# Mutations in an antibody Fv against a Clostridiales carrier domain

The target was a carrier domain-containing protein from a Clostridiales bacterium, possibly a single domain of it. The site was a largely acidic surface of helices and loops, interspersed with hydrophobic residues and lysines.

Target sequence: MRKKMLEIIKKHCALEEAVTEKSKLKDLSLDSLSFVAIIADIETELGIEFEIEELDINVWETAEDVLTATEEKINEKTHEK

Starting Fv: VH: EVQLVESGGGLVQPGGSLRLSCAASGFKLRFFHIHWVRQAPGKGLEWVAYIFAGSGSTSYADSVKGRFTISADTSKNTAYLQMNSLRAEDTAVYYCARRVYIGSSSRGLRYWGQGTLVTVSS VL: DIQMTQSPSSLSASVGDRVTITCRASQSISSYLAWYQQKPGKAPKLLIYSASSLRSGVPSRFSGSGSGTDFTLTISSLQPEDFATYYCQQSYNTPWTFGQGTKVEIK

Computed backbone of the complex, before any changes:
């Protein structure tokens, strides 16, 4: 899952350097359209739906933030108590 | 594990103020929407407000607009509901809740706290 | 605002009965519909989201159907633990709104 998300982020980067979990999104030269495209690809790949408030790149600091939030959204176990 | 715990309920006079807290654990509040839902004694559920803690974006039911303010402190992993100009009809158990994100059209409230009672009475 | 109307307001049924509760939206809400179960003194419990998606751990006797304006919750064989009040809720537009609830009593 994480490798796939990093590939999606890399796909939309103008820079040739590797994207890692520690990459700061502001350092990847992403604009608003590129970020929306990243989120759209994650939604399609993982079957989740982000809200419009989450499409603001300034909510997020690093690639790790996006990966963690995505995993926490997907990891919805049923708790019977 | 995901847990939500409400606190701050109590007895307050009409026109008074009260602040409710929703302490979150098991997830980073910053990346999630937190909702408040209330239920008057013997009545149904009423949605009150949400906040997306990452941006501070909020929405309110018409019945509470201008009187209630939802906020979040991500460093404490806690959301708040500031209730001002309280009325008798605001008497209810107040729940905080977090939604589902899996699938399309999925906004159901999966995780709920135990609730905190607010009584507005002379 | 989108009004949600549940039918019936209450019902009595025997263990083993098929129970059907309906929910009507005042305008199309696509599939942004959830069903909750609530027992006295407890927080609501999500049963179904996206109109028909059953939450993991919810018994398979519960099912949801519909889209647009008309939605149905079905309990295929009522059990004693299903005594509760059931709510539908739209999440298409804010303010989010609930139906008035359906109280299910077991006789």
């Amino acid at each position: 899952m994480r490798k796939k998300m990093l590939e999606i982020i890399k796909k939309h980067c103008a820079l040739e350097e590797a994207v890692t979990e520690k990459s700061k999104l502001k350092d990847l030269s992403l604009d608003s359209l590129s970020f929306v495209a990243i989120i759209a690809d994650i939604e399609t790949e993982l079957g989740i739906e982000f809200e419009i408030e989450e499409l603001d790149i300034n909510v997020w600091e690093t690639a790790e933030d996006v990966l963690t939030a995505t995993e926490e959204k997907i990891n919805e176990k049923t708790h019977e108590k | 594990e995901v847990q939500l715990v409400e606190s701050g309920g109590g007895l307050v006079q009409p026109g008074g103020s009260l602040r409710l807290s929703c302490a979150a654990s098991g997830f980073k509040l910053r990346f999630f929407h937190i909702h408040w839902v209330r239920q008057a004694p013997g009545k149904g559920l009423e949605w009150v407000a949400y906040i997306f803690a990452g941006s501070g974006s909020t929405s309110y039911a018409d019945s509470v607009k201008g009187r209630f303010t939802i906020s979040a402190d991500t460093s404490k992993n806690t959301a708040y509901l500031q209730m001002n100009s309280l009325r008798a009809e605001d008497t209810a158990v107040y729940y905080c809740a977090r939604r589902v994100y899996i699938g399309s059209s999925s906004r159901g409230l999966r995780y709920w706290g135990q609730g905190t009672l607010v009584t507005v009475s002379s | 605002d989108i009004q949600m109307t549940q039918s019936p307001s209450s019902l009595s049924a025997s263990v083993g009965d098929r129970v059907t509760i309906t929910c009507r939206a005042s305008q199309s809400i696509s599939s942004y519909l959830a069903w909750y179960q609530q027992k006295p003194g407890k927080a609501p419990k999500l049963l179904i989201y996206s109109a028909s998606s059953l939450r993991s751990g919810v018994p398979s006797r519960f099912s949801g159907s519909g889209s647009g304006t008309d939605f149905t919750l079905t309990i295929s064989s009522l059990q004693p633990e299903d005594f509760a009040t059931y709510y539908c809720q739209q999440s298409y537009n804010t303010p989010w709104t609930f139906g008035q609830g359906t109280k299910v009593e077991i006789k």

Binder residues are marked HC (heavy chain) or LC (light chain), unmarked residues belong to the target, and numbering is sequential along each chain. All structures and effects on binding were computed, not measured.

## Round 1

HC p.Phe31Ile with HC p.His33Tyr was expected to lower affinity, so the starting design remained the running best. In CDR-H1, HC Phe31 had rested against Trp60, Asp65 and Ala69, and HC His33 against Glu51 and Glu54. The variant could not be placed reliably; either losing the flat phenyl ring or enlarging the histidine may have spoiled the fit.

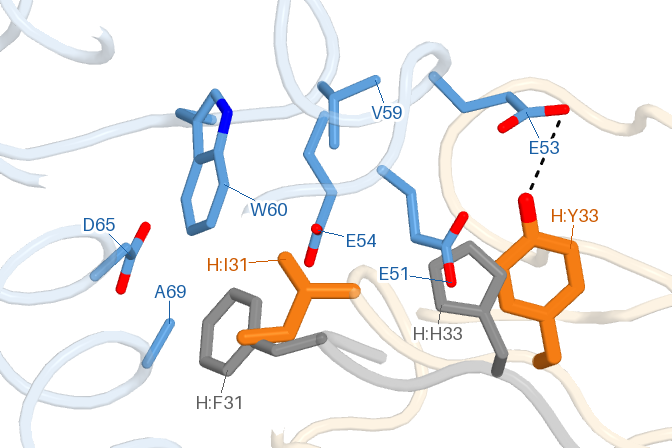
HC p.Phe31Ile and HC p.His33Tyr near Glu51, Glu54, Trp60 and Asp65, with old side chains gray, new ones orange and target residues blue. Here and below, any dashes link polar atoms that lie close in one sampled model; the text counts only contacts that most of the models share.

## Round 2

If HC p.Phe32Leu, HC p.Arg107Thr and LC p.Arg55Tyr were made, binding would probably be compromised. HC Phe32 had packed against Glu72 and Lys73, HC Arg107 in CDR-H3 had formed a salt bridge with Glu51, and LC Arg55 had lacked steady contact. No dependable pose emerged. Threonine cannot preserve that charge pair, which offered one possible explanation.

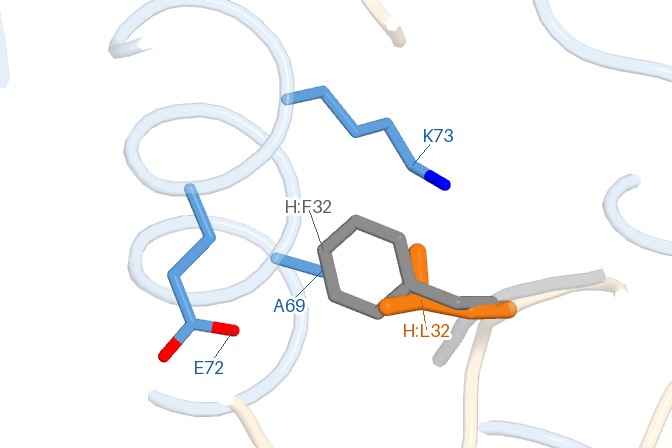
HC p.Phe32Leu, overlaid on the earlier pose, beside Ala69, Glu72 and Lys73.

## Round 3

With HC p.Ser55Thr and LC p.Asn93Ser, the modelled interface was likely better than that of the running best, and both were kept. In CDR-H2, HC Thr55 grazed Asp56 as well as the serine's neighbours, Glu53 and Val59. LC position 93 made no steady contact either way. Elsewhere, HC Phe27 and HC Phe31 gained packing and HC His33 hydrogen-bonded to Glu53, although HC Arg30 lost its bridge to Asp65. The benefit may therefore have been indirect.

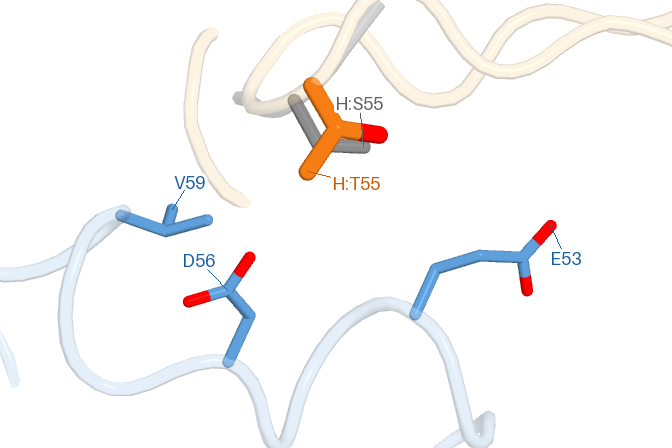
HC p.Ser55Thr beside Glu53, Asp56 and Val59.

## Round 4

Per the model, binding after HC p.Arg110Lys, LC p.Ser53Thr and LC p.Ser56Gly moved sharply downward from the running best. HC Arg110 in CDR-H3 had only brushed Glu76 and Thr78; in CDR-L2, LC Ser56 had grazed Glu76 and LC Ser53 had no steady partner. The variant's placement was uncertain, and these light contacts did not explain the drop.

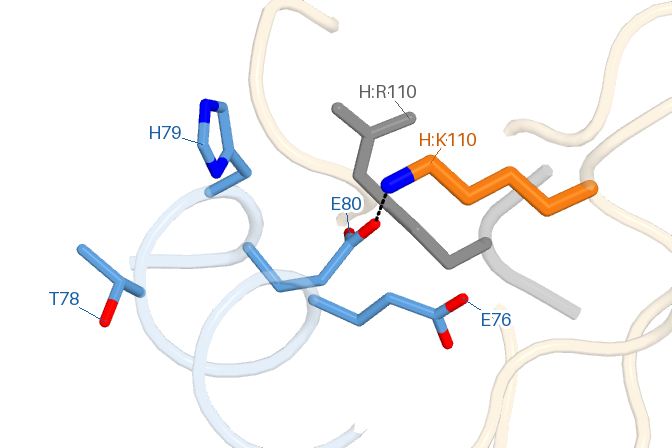
HC p.Arg110Lys near Glu76, Thr78, His79 and Glu80.

## Round 5

For HC p.Arg110Lys with LC p.Ser56Gly, much weaker binding was computed. Again no pose was trustworthy, so the preceding loss had not required LC p.Ser53Thr. Lysine offers fewer hydrogen bonds than arginine, and glycine loosens a backbone; either could have mattered near Glu76.

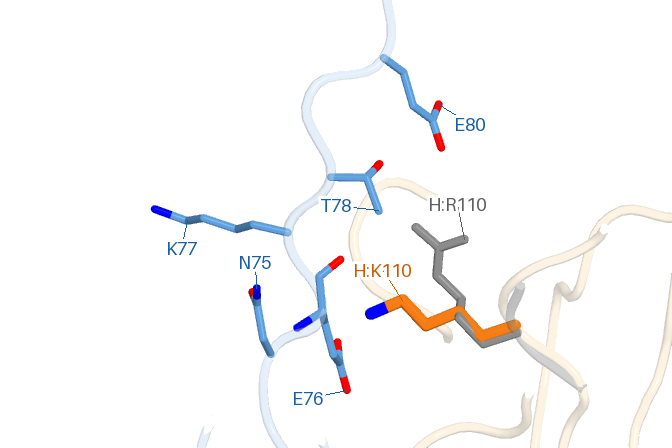
HC p.Arg110Lys, overlaid on the earlier pose, near Glu76, Lys77 and Thr78.

## Round 6

HC p.Ser104Lys with LC p.Ser56Gly was expected to raise affinity, and the pair joined the running best. In CDR-H3, HC Lys104 packed against Glu49, which the serine had scarcely reached; a long, positive side chain plausibly suited this acidic neighbour. LC Gly56 made no steady contact. Its acceptance here pointed to HC p.Arg110Lys as the likelier liability in round 5.

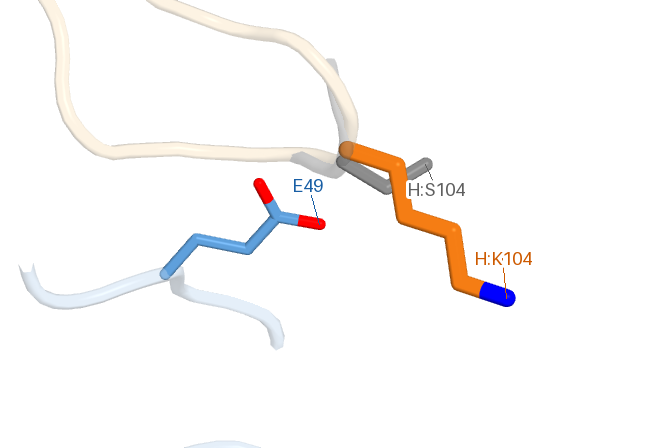
HC p.Ser104Lys beside Glu49.

## Round 7

With HC p.Arg110Lys and LC p.Ser53Thr, the modelled interface was likely far worse than that of the running best. HC Arg110 had by now packed against Glu76 and Lys77, also holding Glu76 by a salt bridge and a hydrogen bond to its backbone. Lysine kept both polar links and added a bridge to Glu80, but lost the packing. LC position 53 remained without steady contact. HC Phe27 and HC Phe31 also lost packing, which new salt bridges apparently did not offset.

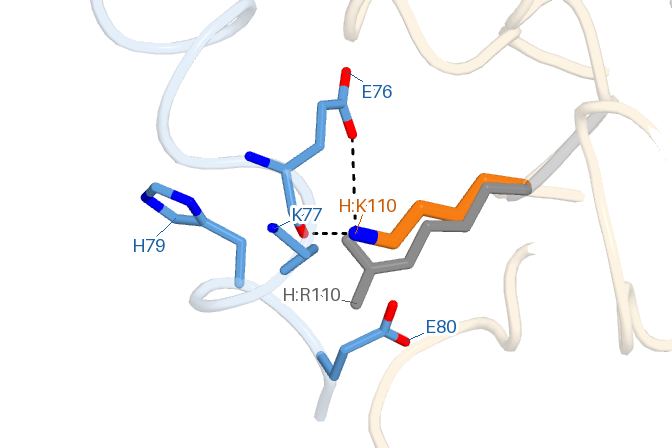
HC p.Arg110Lys near Glu76, Lys77 and Glu80, with the old binder overlaid on the new pose.

## Round 8

Per the model, binding after HC p.Phe32Lys, HC p.Arg99Asp and HC p.Arg110Lys moved upward, and all three were carried forward. HC Lys32 traded aromatic packing for a salt bridge with Glu72, and HC Lys110 bridged to Glu76. HC Asp99 replaced a bridge to Glu51 with a nearby like charge, ordinarily a penalty.

The pose shifted: HC Lys28 paired with Asp65, and HC His33 hydrogen-bonded to Glu51. Much of the packing lost in round 7 was lost here too, so that loss alone could not explain the earlier result. The new arrangement may have accommodated HC Lys110, but no mutation could be credited individually.

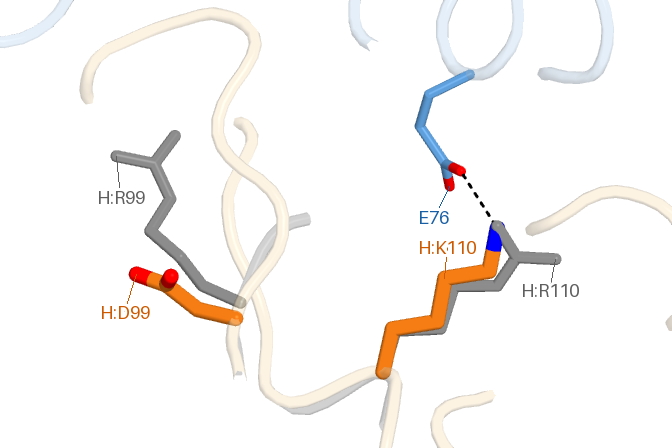
HC p.Arg110Lys and HC p.Arg99Asp with Glu76, the old binder overlaid on the new pose.

## Round 9

For HC p.Phe31Ile with HC p.Gly54Lys, much weaker binding was computed. HC Phe31 had lain against Val59, Trp60 and Asp65, while HC Gly54 in CDR-H2 had just reached Val59. The variant found no reliable pose. Together with round 1, this suggested that branched isoleucine replaced the ring poorly, although lysine might also have strained the loop.

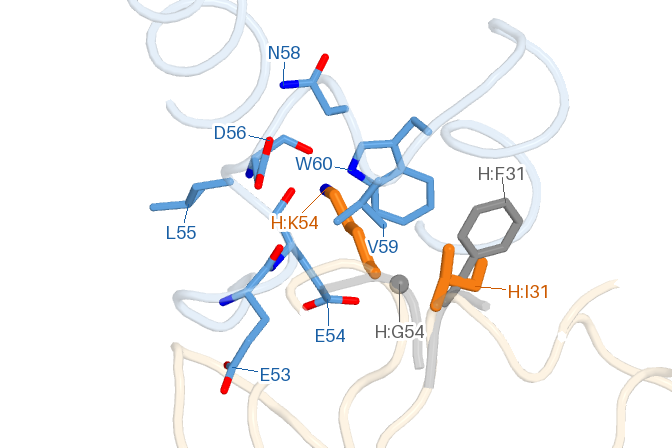
HC p.Phe31Ile and HC p.Gly54Lys, overlaid on the earlier pose, near Val59 and Trp60.

## Round 10

If HC p.Arg30Ile, HC p.Ser106Thr and LC p.Ser53His were made, binding would probably be severely compromised. HC Arg30 in CDR-H1 had bridged to Glu61 and hydrogen-bonded to the backbones of Asn58 and Val59. Isoleucine, capable of neither, merely grazed Val59, a plausible source of the loss. The other two positions had touched the target's C-terminal tail only lightly, though backbone bonds from HC Ile102 to Glu49 and LC Leu54 to Lys81 also disappeared.

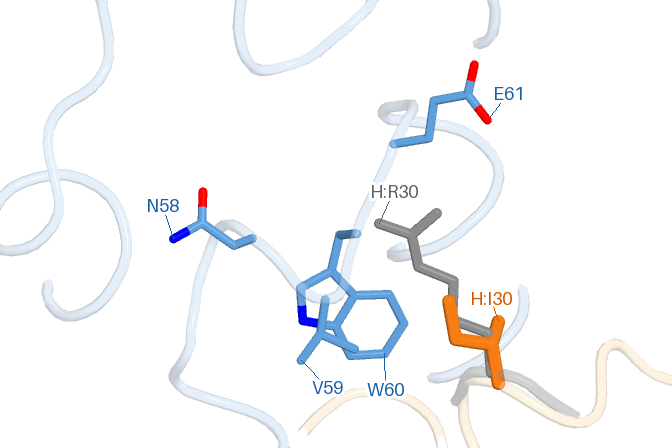
HC p.Arg30Ile beside Asn58, Val59, Trp60 and Glu61.

## Round 11

HC p.Tyr101Val with LC p.Tyr49Leu was expected to lower affinity greatly. HC Tyr101 in CDR-H3 had spanned Glu49, Phe50 and Glu51, with a backbone hydrogen bond to Lys73; valine retained only Glu51. The framework residue LC Tyr49 had packed against Glu76 and Glu80 and hydrogen-bonded to the latter, whereas leucine had no steady partner. The aliphatic replacements presumably lacked tyrosine's reach.

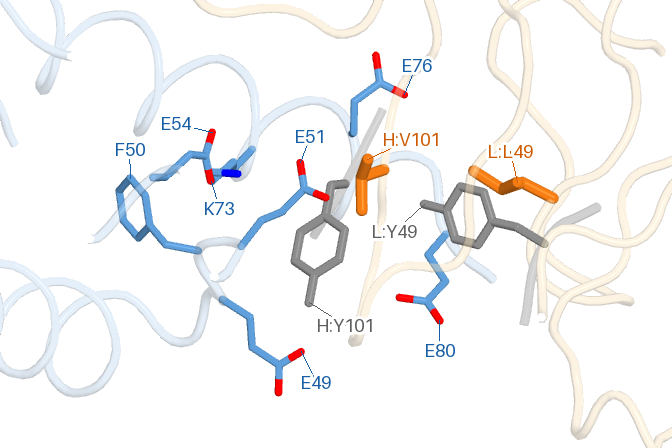
HC p.Tyr101Val and LC p.Tyr49Leu among Glu49, Phe50, Glu51, Glu76 and Glu80.

## Round 12

If HC p.Val100Tyr and HC p.Arg107Leu were made, binding would probably suffer badly. In CDR-H3, HC Val100 had sat against Glu76 and HC Arg107 had paired with Glu51. The variant could not be positioned with confidence. Tyrosine may have been too bulky, and the positive charge was removed as in round 2, but neither effect was isolated.

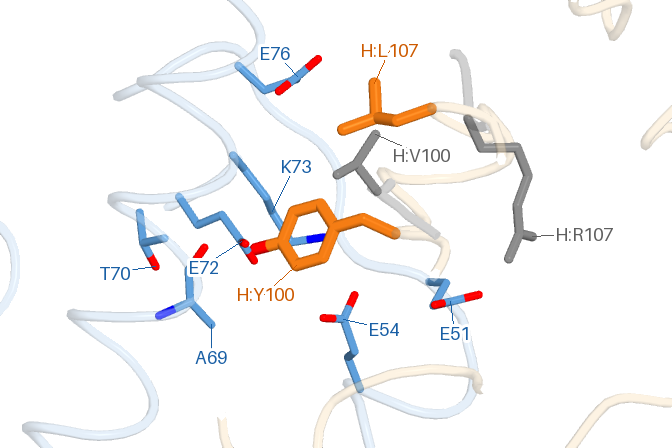
HC p.Val100Tyr and HC p.Arg107Leu, overlaid on the earlier pose, near Glu51, Lys73 and Glu76.

## Round 13

With HC p.Lys32Arg, HC p.Tyr101Thr and LC p.Leu54Gly, the modelled interface was likely far worse than that of the running best. HC Arg32 kept the Glu72 bridge and added one to Glu54, but approached the like-charged Lys73. HC Thr101 preserved the backbone bond to Lys73 without the tyrosine's packing. In CDR-L2, LC Gly54 surrendered leucine's packing and backbone bond with Lys81. Reduced packing, repulsion or both may have outweighed the added bridge.

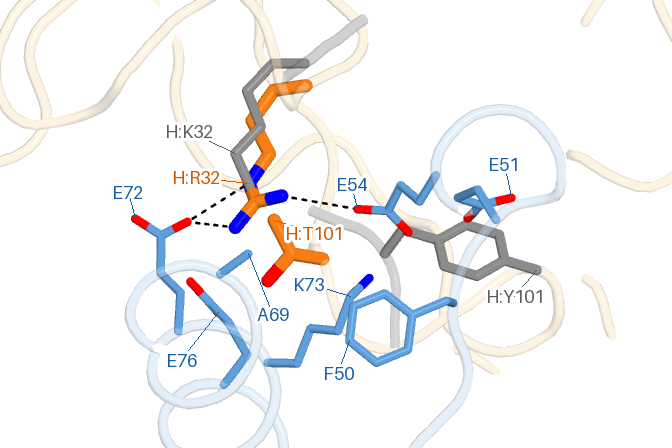
HC p.Tyr101Thr and HC p.Lys32Arg near Phe50, Glu51, Glu54, Glu72 and Lys73.

## Round 14

Per the model, binding after LC p.Ser52Arg and LC p.Leu54Ile moved neither up nor down appreciably, and the running best was retained. LC Ile54 reproduced leucine's packing and backbone bond with Lys81, suggesting that a similarly sized aliphatic residue sufficed. LC Arg52 gave up only a marginal contact with Lys81.

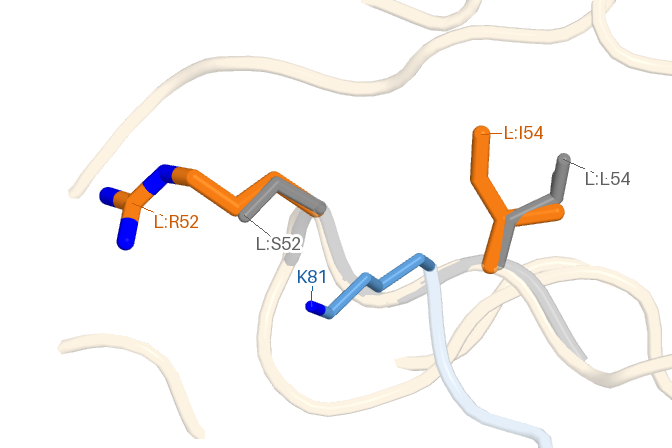
LC p.Leu54Ile and LC p.Ser52Arg beside Lys81.

## Round 15

For HC p.Phe31Tyr, HC p.Phe52Tyr and HC p.Gly103Trp, much weaker binding was computed. Both phenylalanines had packed against Val59, with HC Phe52 in CDR-H2 also covering Glu53 and Glu54; HC Gly103 had skimmed Glu49. No reliable pose was obtained. Buried hydroxyls, or a bulky indole replacing the CDR-H3 glycine, might have been responsible.

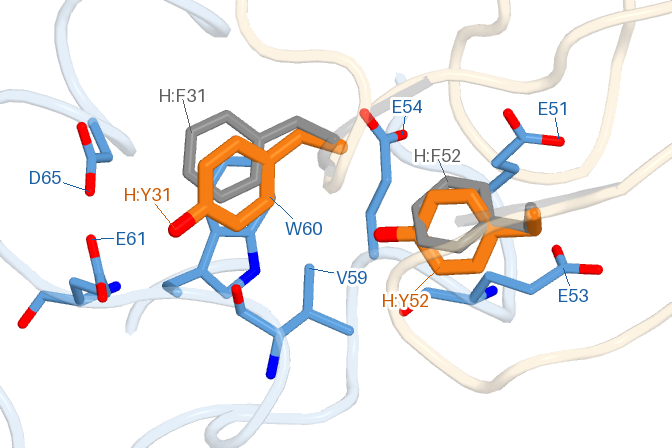
HC p.Phe31Tyr and HC p.Phe52Tyr, overlaid on the earlier pose, near Glu53, Glu54, Val59 and Trp60.

## Final design and what the target favored

The best design came from round 8 and was predicted to bind far better than the start, with a confidently modelled interface. It carried HC p.Phe32Lys, HC p.Ser55Thr, HC p.Arg99Asp, HC p.Ser104Lys, HC p.Arg110Lys, LC p.Ser56Gly and LC p.Asn93Ser.

Final Fv: VH: EVQLVESGGGLVQPGGSLRLSCAASGFKLRFKHIHWVRQAPGKGLEWVAYIFAGTGSTSYADSVKGRFTISADTSKNTAYLQMNSLRAEDTAVYYCARDVYIGKSSRGLKYWGQGTLVTVSS VL: DIQMTQSPSSLSASVGDRVTITCRASQSISSYLAWYQQKPGKAPKLLIYSASSLRGGVPSRFSGSGSGTDFTLTISSLQPEDFATYYCQQSYSTPWTFGQGTKVEIK

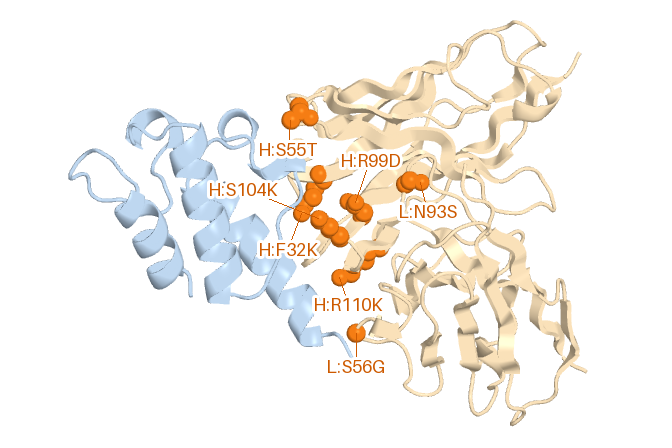
The final complex, with the target pale blue, the binder pale orange and side chains differing from the start as orange spheres.

The predictions favored positive side chains facing the target's carboxylates: HC Lys28 at Asp65, HC Arg30 at Glu61, HC Lys32 and HC Arg98 at Glu72, HC Arg107 at Glu51, and HC Lys110 at Glu76. Charge alone was an incomplete guide, since HC Asp99 was tolerated near Glu51, and HC Lys110 was favored only alongside HC Lys32 and HC Asp99.

They also favored aromatic packing from HC Phe31 and HC Phe52 around Val59, HC Tyr101 across Glu49 to Glu51, and LC Tyr49 at Glu76 and Glu80. Aliphatic HC Val100 and HC Ile102 met the Glu76 helix, while leucine or isoleucine at LC position 54 held Lys81.

Because mutations always came in groups, the changes to avoid remained inferences: replacing those aromatics with smaller residues, removing the charge of HC Arg30 or HC Arg107, trimming LC Leu54 to glycine, and adding bulk at HC Gly54, HC Val100 or HC Gly103.